The target is a DUF4440 domain-containing protein from Eubacteriales Family XII. Incertae Sedis.

Target sequence: MERSLDQIRKDIDKGNAKWIQAWKNQDSVALSNAFHPNGAILTDGGAMMHGRKEIAEGIGQTMKRIGRAVFTIETIDVYHVDGDIYEKGKYTLTTEHTEDSSGNFVVVWKYGEDGELYFYRDIGI

Starting minibinder: MSESEELEGLSREERLELVVKIFIELLKDQGPEFIDKFEEAFEEHPVTKSPKFLKFVERVRRR

Backbone model:
Amino acid sequence: MERSLDQIRKDIDKGNAKWIQAWKNQDSVALSNAFHPNGAILTDGGAMMHGRKEIAEGIGQTMKRIGRAVFTIETIDVYHVDGDIYEKGKYTLTTEHTEDSSGNFVVVWKYGEDGELYFYRDIGI
Amino acid sequence: MSESEELEGLSREERLELVVKIFIELLKDQGPEFIDKFEEAFEEHPVTKSPKFLKFVERVRRR
């Protein structure tokens, strides 16, 4: 992969916007489609959801429990190694039904065969 | 610090070590059970094979 860091950052912003919009809309299918087919989420509660089906189902249950959710995302550092992209950042989360929270995250991103950038591994604390 | 400045003049191995550091920083206060799940999610990934990462895991499991 020969993309510039500027292009990679724009693609990360696009993917993070999909994440933010999906949570705001309580749309677990849209969220799962932002992931690579082999993508996975490891949550701070310890659940691991692997693949789009598990992500849509598990996140869908979370969306029902917490209600409408508004994330903010701040990208702090981006690294590109061996075709994988690593984003270090901070998030805030406001929901209808639970306390506000914030934390640190690392996302591994991977370009698909369609040239679009997808969440590959999402780890939030 | 910009991503471009961090990557200038760095070898692949040096960049991978920076990546390992961000994962260690993320995971430093987590217990062994979370680390086990992280290793499962990253099966066969170079991050989990790094000597610095392996030493970190050893320290967590000794706590």
């Amino acid at each position: 992969m020969e993309r510039s860091l500027d292009q990679i950052r724009k693609d990360i912003d696009k993917g993070n916007a999909k994440w933010i919009q999906a949570w705001k809309n309580q749309d677990s299918v849209a969220l799962s489609n932002a992931f690579h087919p082999n993508g996975a989420i490891l949550t701070d509660g310890g659940a691991m959801m692997h693949g789009r089906k598990e992500i849509a189902e598990g996140i869908g249950q979370t969306m029902k429990r917490i209600g409408r959710a508004v994330f903010t995302i701040e990208t702090i550092d981006v690294y590109h190694v061996d075709g994988d992209i690593y984003e270090k950042g901070k998030y805030t989360l406001t929901t209808e039904h639970t306390e506000d929270s914030s934390g640190n995250f690392v996302v591994v991103w991977k370009y698909g065969e369609d040239g679009e950038l997808y969440f590959y591994r999402d780890i939030g604390i | 610090m910009s991503e471009s400045e961090e990557l200038e003049g760095l070898s692949r191995e040096e960049r991978l070590e920076l990546v390992v550091k961000i994962f260690i920083e993320l995971l430093k206060d987590q217990g062994p059970e979370f680390i086990d799940k992280f290793e499962e999610a990253f099966e066969e990934h170079p991050v989990t094979k790094s000597p610095k990462f392996l030493k970190f895991v050893e320290r967590v499991r000794r706590r």

Nothing here was measured in a binding experiment: all structures and outcomes are computed predictions.

The first mutant changed the binder's Phe34 to Leu. In the third helix of the starting design, which served as the baseline, this ring lay against the target's Leu42, Thr43, Asp44, Ile123 and Ile125. The result was a large predicted loss. Leucine only grazed the patch and no longer reached Ile123, while binder Lys37 lost its hydrogen bond to the backbone of target Gly46. Being hydrophobic was apparently not enough for a site that had held a broad ring.

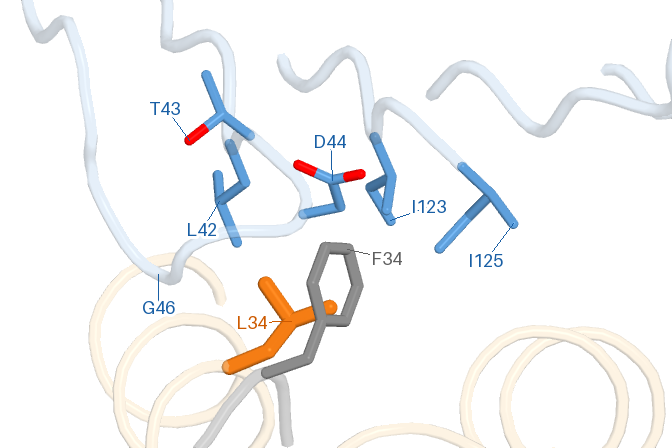
Phe34 to Leu, with the old side chain in gray, the new one in orange and target residues, including Leu42, Ile123 and Ile125, in blue. In every panel, a dashed line is a polar contact in that particular model; the description keeps to bonds found in a majority of the models.

Further along that helix came Ala41 to Phe. The alanine's contact had been a backbone hydrogen bond with target Arg121. The modelled interaction got much stronger, and this mutant became the baseline. The new ring settled against the target's Ala40, Ile41, Leu42, Met48, Arg121 and Ile123, and binder Lys37 gave up its Gly46 hydrogen bond and gained contact with Met48. Phenylalanine probably covered a largely nonpolar surface that a methyl group could not reach.

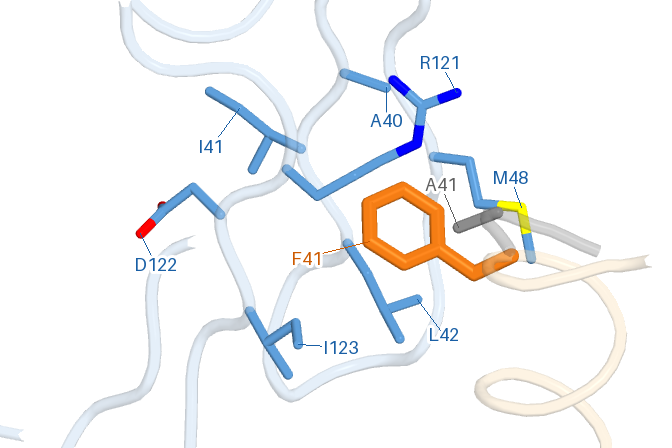
Ala41 to Phe, shown with target Ala40, Ile41, Leu42, Met48, Arg121 and Ile123.

In the binder's first helix, Ser4 to Asp replaced a residue that just brushed target Leu5. Predicted binding stayed about the same. The aspartate found no lasting partner, so its charge presumably had little to act on.

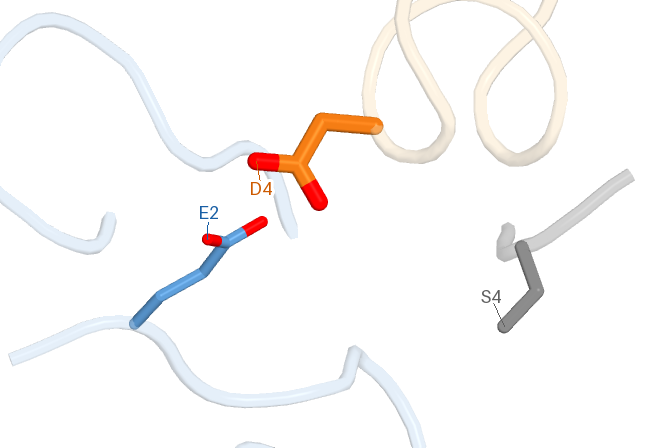
Ser4 to Asp near target Glu2, with the old binder overlaid on the new pose.

Phe42 to Trp enlarged a third-helix ring that rested on the target's Val108, Arg121 and Ile123. This brought a predicted loss. Tryptophan kept those neighbours and added Tyr86, so the contacts alone don't explain the result. The bulkier indole may have been an awkward fit.

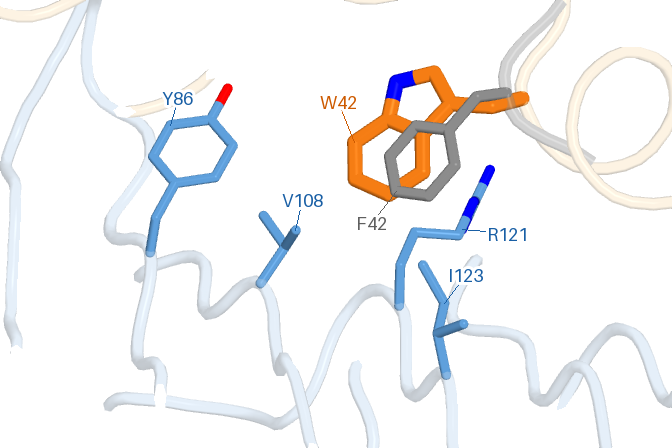
Phe42 to Trp among target Tyr86, Val108, Arg121 and Ile123.

The next replacement was Leu7 to Ile, at a first-helix position that leaned on target Tyr79 in the baseline. It left the modelled interaction essentially unchanged. Isoleucine made only glancing contact with the target's Leu5 and Tyr79, suggesting that the leucine's packing had been worth little.

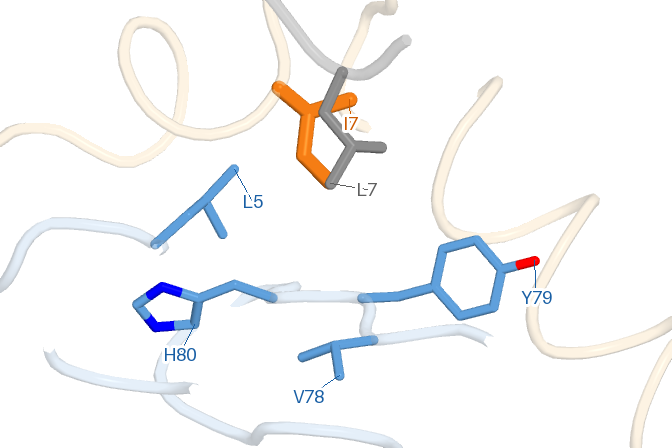
Leu7 to Ile beside target Leu5, Val78, Tyr79 and His80.

Leu26 to Val shortened a side chain in the second helix that touched the target's Phe105, Val106, Ile123 and Ile125. There was no clear predicted gain or loss, and the baseline kept leucine. Valine let go of both isoleucines but held Phe105 and Val106 and picked up Asn104. A smaller aliphatic group seemed sufficient here.

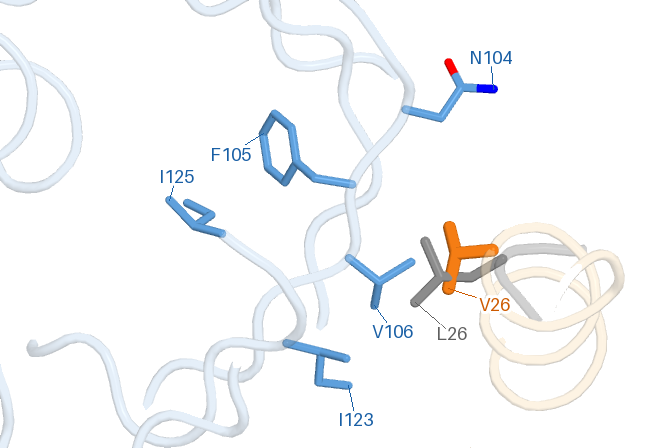
Leu26 to Val with target Asn104, Phe105, Val106, Ile123 and Ile125.

Leu7 to Glu put a negative charge in place of the binder's nonpolar contact with target Tyr79. Again, predicted binding hardly moved. Glutamate made no consistent contact with the target, further evidence that this position carried little of the interface.

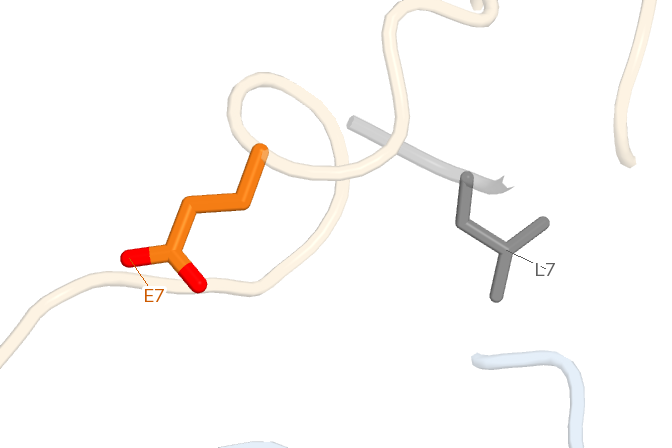
Leu7 to Glu, with the old binder overlaid on the new pose and no target residue near enough to draw.

Glu3 to Arg reversed a charge in the first helix, where the glutamate sat against the similarly charged target Asp77. The modelled interaction got neither stronger nor weaker. Although a salt bridge looked possible on paper, arginine formed no stable contact. Charges near a chain end are often well solvated and free to move apart, which may be why the sign made so little difference.

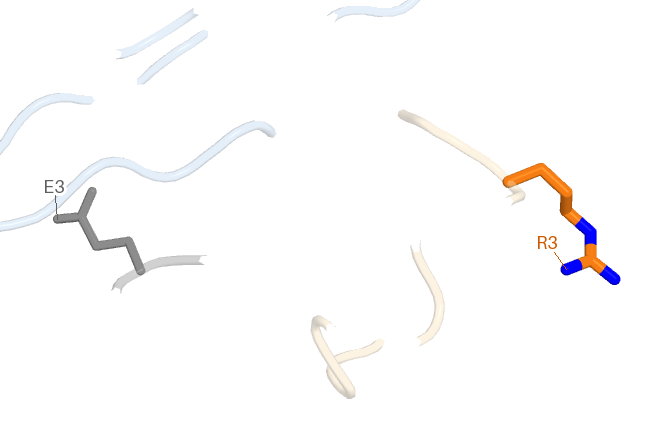
Glu3 to Arg, with the old binder overlaid on the new pose and no target residue within drawing range.

With Leu26 to Trp, a large ring took over the binder site facing the target's Phe105, Val106, Ile123 and Ile125. The modelled interaction got much weaker. Tryptophan traded Phe105 for Asn104, binder Phe23 came away from target Ile123, and the salt bridge between binder Glu25 and target Lys88 disappeared. Since valine had been tolerated, the likely problem was excess bulk disturbing the way the second helix sat.

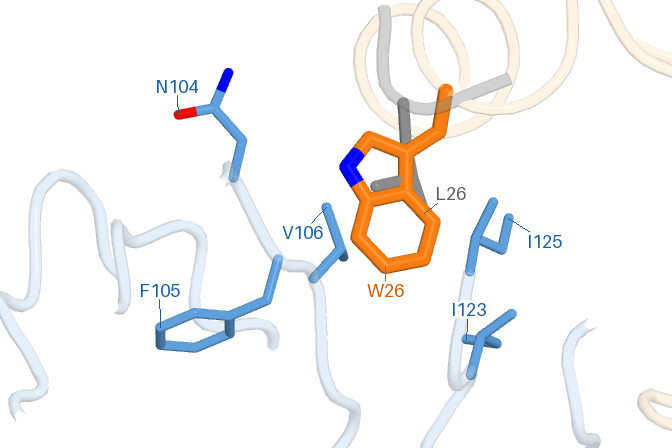
Leu26 to Trp next to target Asn104, Phe105, Val106, Ile123 and Ile125.

Gln30 to Tyr altered the loop between the binder's second and third helices, where glutamine lay on target Ile125. A predicted loss followed. Tyrosine made a hydrogen bond to target Asp44 but left Ile125, as did the binder's Leu26 and Phe34. An exposed hydrogen bond was probably poor compensation for uncovering that hydrophobic side chain.

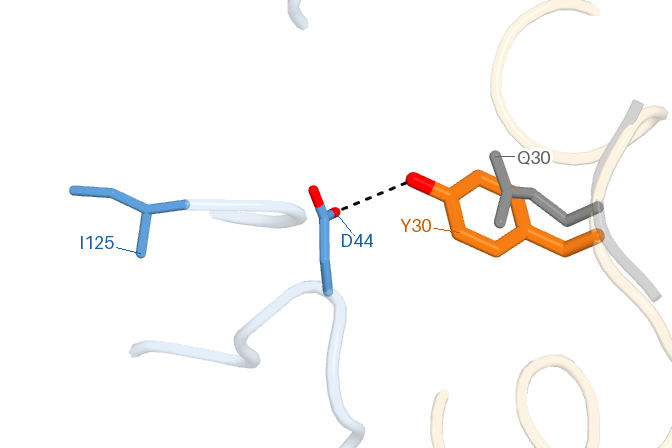
Gln30 to Tyr with target Asp44 and Ile125.

Another mutant changed Leu7 to Tyr, at the binder position resting on target Tyr79. In predicted binding, it was about level with the baseline and was not kept. Yet tyrosine packed against the target's Leu5, Tyr79 and His80 and hydrogen-bonded to the His80 backbone, while binder Glu8 also bonded to His80. The richer contacts don't account for the flat outcome, though it matched the indifference this position had shown to isoleucine and glutamate.

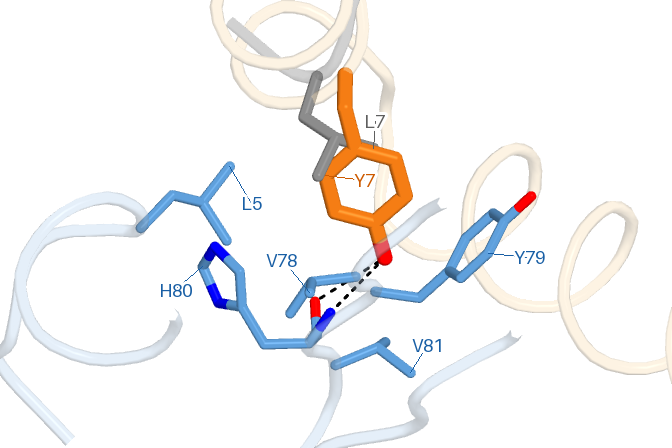
Leu7 to Tyr alongside target Leu5, Tyr79, His80 and Val81.

Phe41 to Asp exchanged the binder ring covering the target's Ala40, Ile41, Leu42, Met48, Arg121 and Ile123 for a short, charged side chain. The predicted loss was large. The binder could no longer be placed with confidence, so no new contacts could be trusted. Aspartate likely both removed the packing and brought a carboxylate, which is costly to strip of water, up to a mostly nonpolar patch. Having Arg121 nearby did not rescue it.

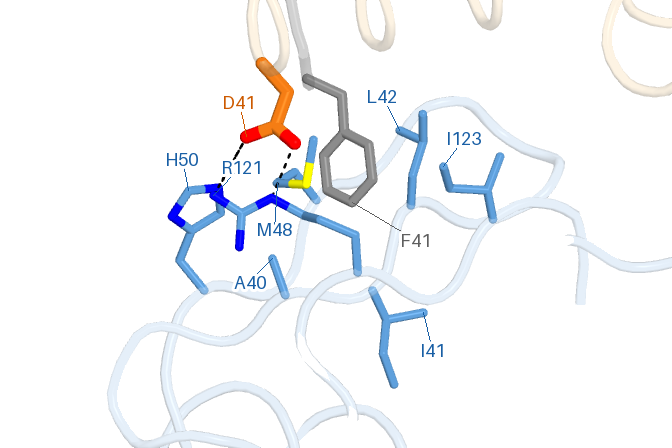
Phe41 to Asp, drawn with target Ala40, Ile41, Leu42, Met48, Arg121 and Ile123.

His45 to Ile came in the loop after the binder's third helix, where histidine both hydrogen-bonded to and packed against target Tyr86. The modelled interaction got weaker. Isoleucine touched the target's Tyr86, Val108 and Tyr120, but its side chain could offer no hydrogen bond. Further away, binder Glu25 lost target Lys88, and binder Leu26 lost Phe105 and Ile123. A branched aliphatic group may have suited this spot less well than a flat, polar ring.

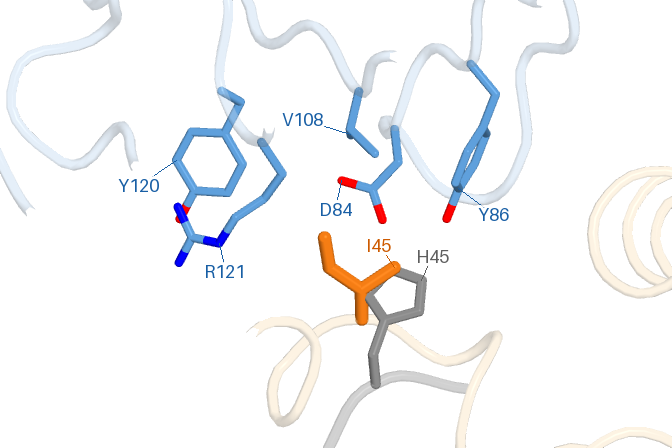
His45 to Ile among target Asp84, Tyr86, Val108, Tyr120 and Arg121.

Ser4 to Ala removed the hydroxyl from the binder residue that skimmed target Leu5. Predicted binding held steady. Alanine did pack against Leu5, but such a small contact at the edge of the interface seemed to count for little.

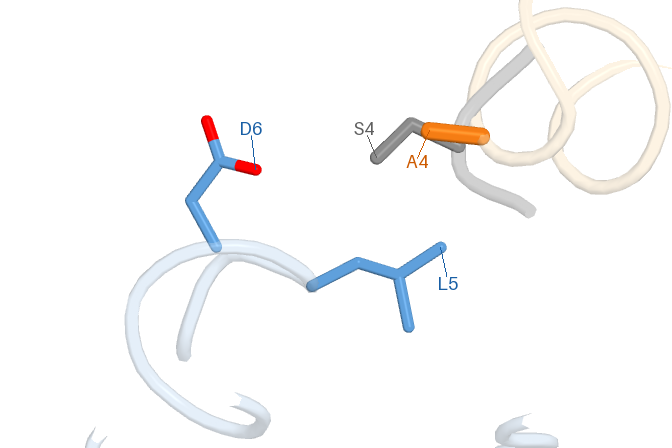
Ser4 to Ala near target Leu5 and Asp6.

The same light contact with target Leu5 was at stake when the binder went from Ser4 to Pro. No real change appeared in the modelled interaction. Proline had no persistent contact with the target. It often disrupts helices, but is usually accommodated in their first turn, which probably explains why it was tolerated.

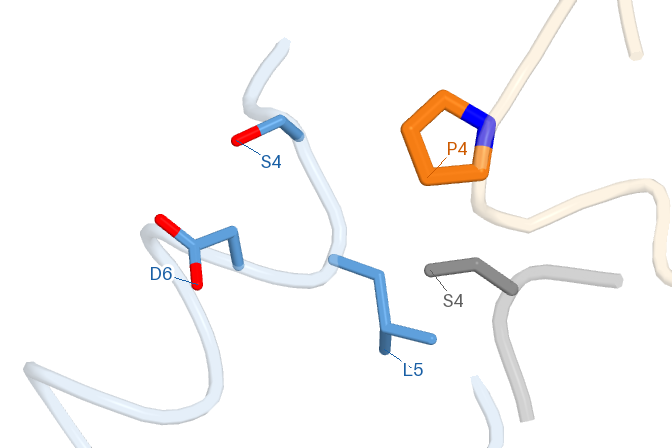
The binder's Ser4 to Pro beside the target's Ser4, Leu5 and Asp6.

Glu40 to Asp took one methylene out of a third-helix side chain lying against target Met48. Despite the conserved charge, this gave a predicted loss. Aspartate scarcely reached Met48, and contacts shifted elsewhere: binder Phe23 left target Ile123, and the bridge from binder Glu25 to target Lys88 broke. Glutamate's longer stem may have mattered for packing, and aspartate is also generally less comfortable in a helix.

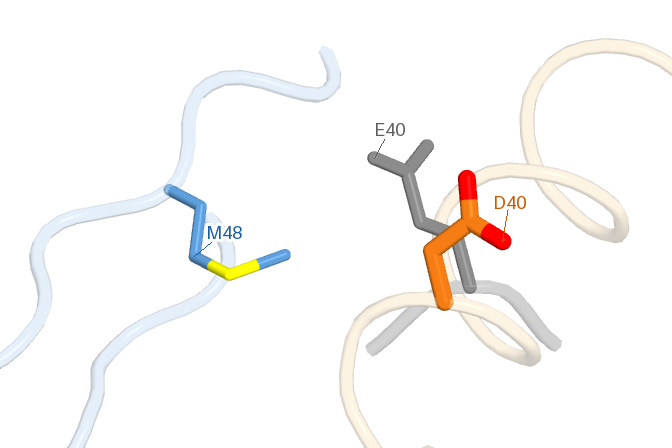
Glu40 to Asp with target Met48.

His45 to Tyr placed a larger ring at the binder loop position that had packed and hydrogen-bonded with target Tyr86. The outcome was a predicted gain, and this mutant became the baseline, carrying Phe41 with it. Tyrosine lay against target Arg121 instead, while binder Phe41 lost touch with Ile123. Aromatic rings pair well with arginine's flat, charged end and its aliphatic stem, which could explain why tyrosine succeeded where isoleucine had not.

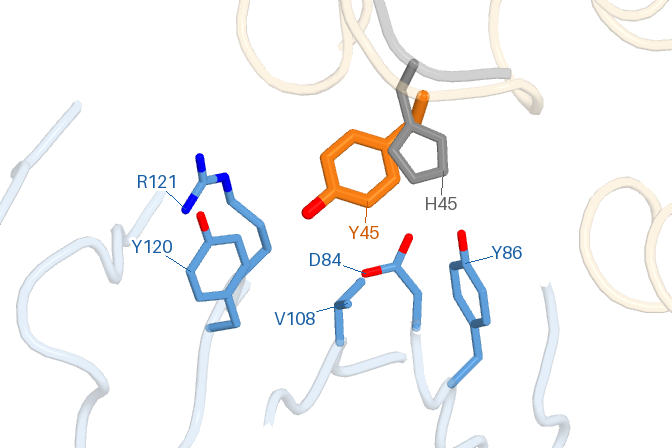
His45 to Tyr, shown with target Asp84, Tyr86, Val108, Tyr120 and Arg121.

Phe42 to Met swapped the binder ring on the target's Val108, Arg121 and Ile123 for a flexible chain. The modelled interaction remained comparable, and phenylalanine stayed. Methionine retained Arg121 and Ile123 but not Val108, and binder Glu44 formed a salt bridge with Arg121. Taken with the tryptophan result, this suggested a site that accepted a medium-sized hydrophobic group, aromatic or not.

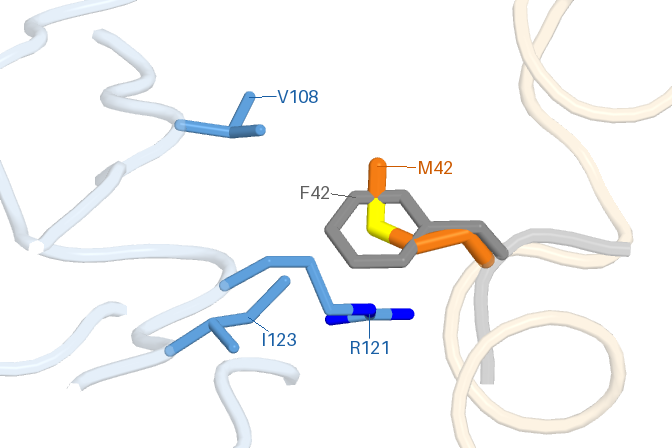
Phe42 to Met against target Val108, Arg121 and Ile123.

Tyr45 to Gln replaced the binder ring resting on target Arg121 with an amide. Relative to the baseline, the modelled interaction got weaker. Glutamine hydrogen-bonded to the target's Asp84 and Tyr86, but the packing on Arg121 was gone, and binder Phe34 lost target Ile123. Those polar contacts apparently could not match a ring laid against the arginine.

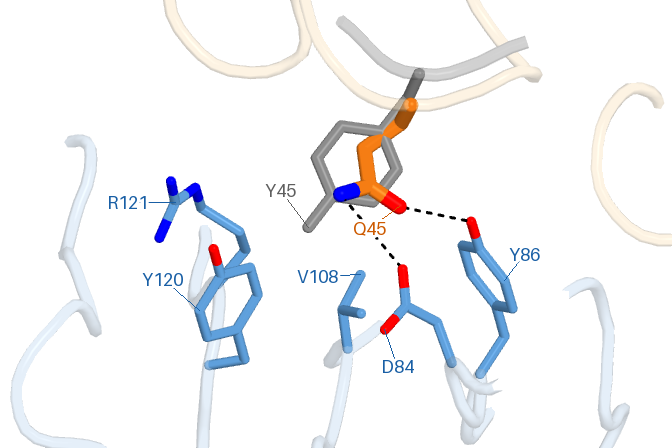
Tyr45 to Gln with target Asp84, Tyr86, Val108, Tyr120 and Arg121.

The best design overall therefore carried two replacements, Ala41 to Phe and His45 to Tyr. It showed a large predicted gain over the start and had a confidently modelled interface.

Final sequence: MSESEELEGLSREERLELVVKIFIELLKDQGPEFIDKFEEFFEEYPVTKSPKFLKFVERVRRR

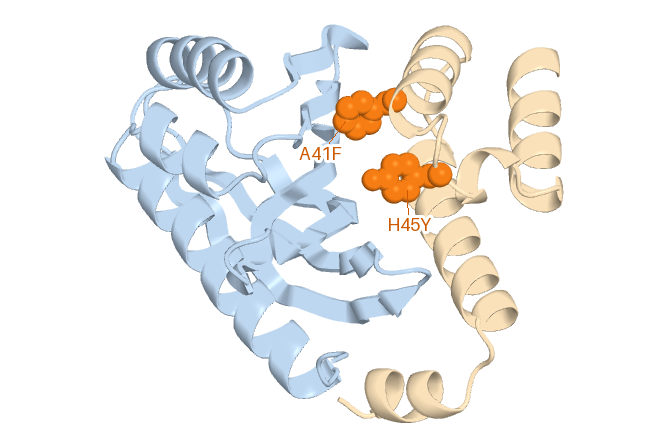
The final complex, with the target in pale blue, the binder in pale orange and the changed side chains as orange spheres.

For this target, the predictions favor well-fitted hydrophobic coverage of its strands, with aromatic rings on and just after the binder's third helix. They favor phenylalanine at binder position 34, over the target's Leu42, Ile123 and Ile125, and at 41, over its Ala40, Ile41, Leu42 and Met48. Tyrosine was the preferred choice at 45, against target Arg121. Size appeared to be limited at binder position 42, which took phenylalanine or methionine, and at 26, which took leucine or valine. The binder's Gln30 and Glu40 looked worth keeping for their packing on target Ile125 and Met48.

The binder's Leu18, Val19, Ile22 and Phe23 also covered the target around Tyr79, Tyr86 and Val106, flanked by salt bridges from binder Arg12 and Glu25 to target Asp82 and Lys88. None of these was replaced, so their individual value remained untested. Binder positions 3, 4 and 7 were indifferent to everything tried.

The predictions argue against shrinking the ring at 34, putting a short acid at 41, shortening Glu40, or using tryptophan at 26 or 42. They also disfavor isoleucine at 45, and giving up packing at 30 or 45 in exchange for hydrogen bonds.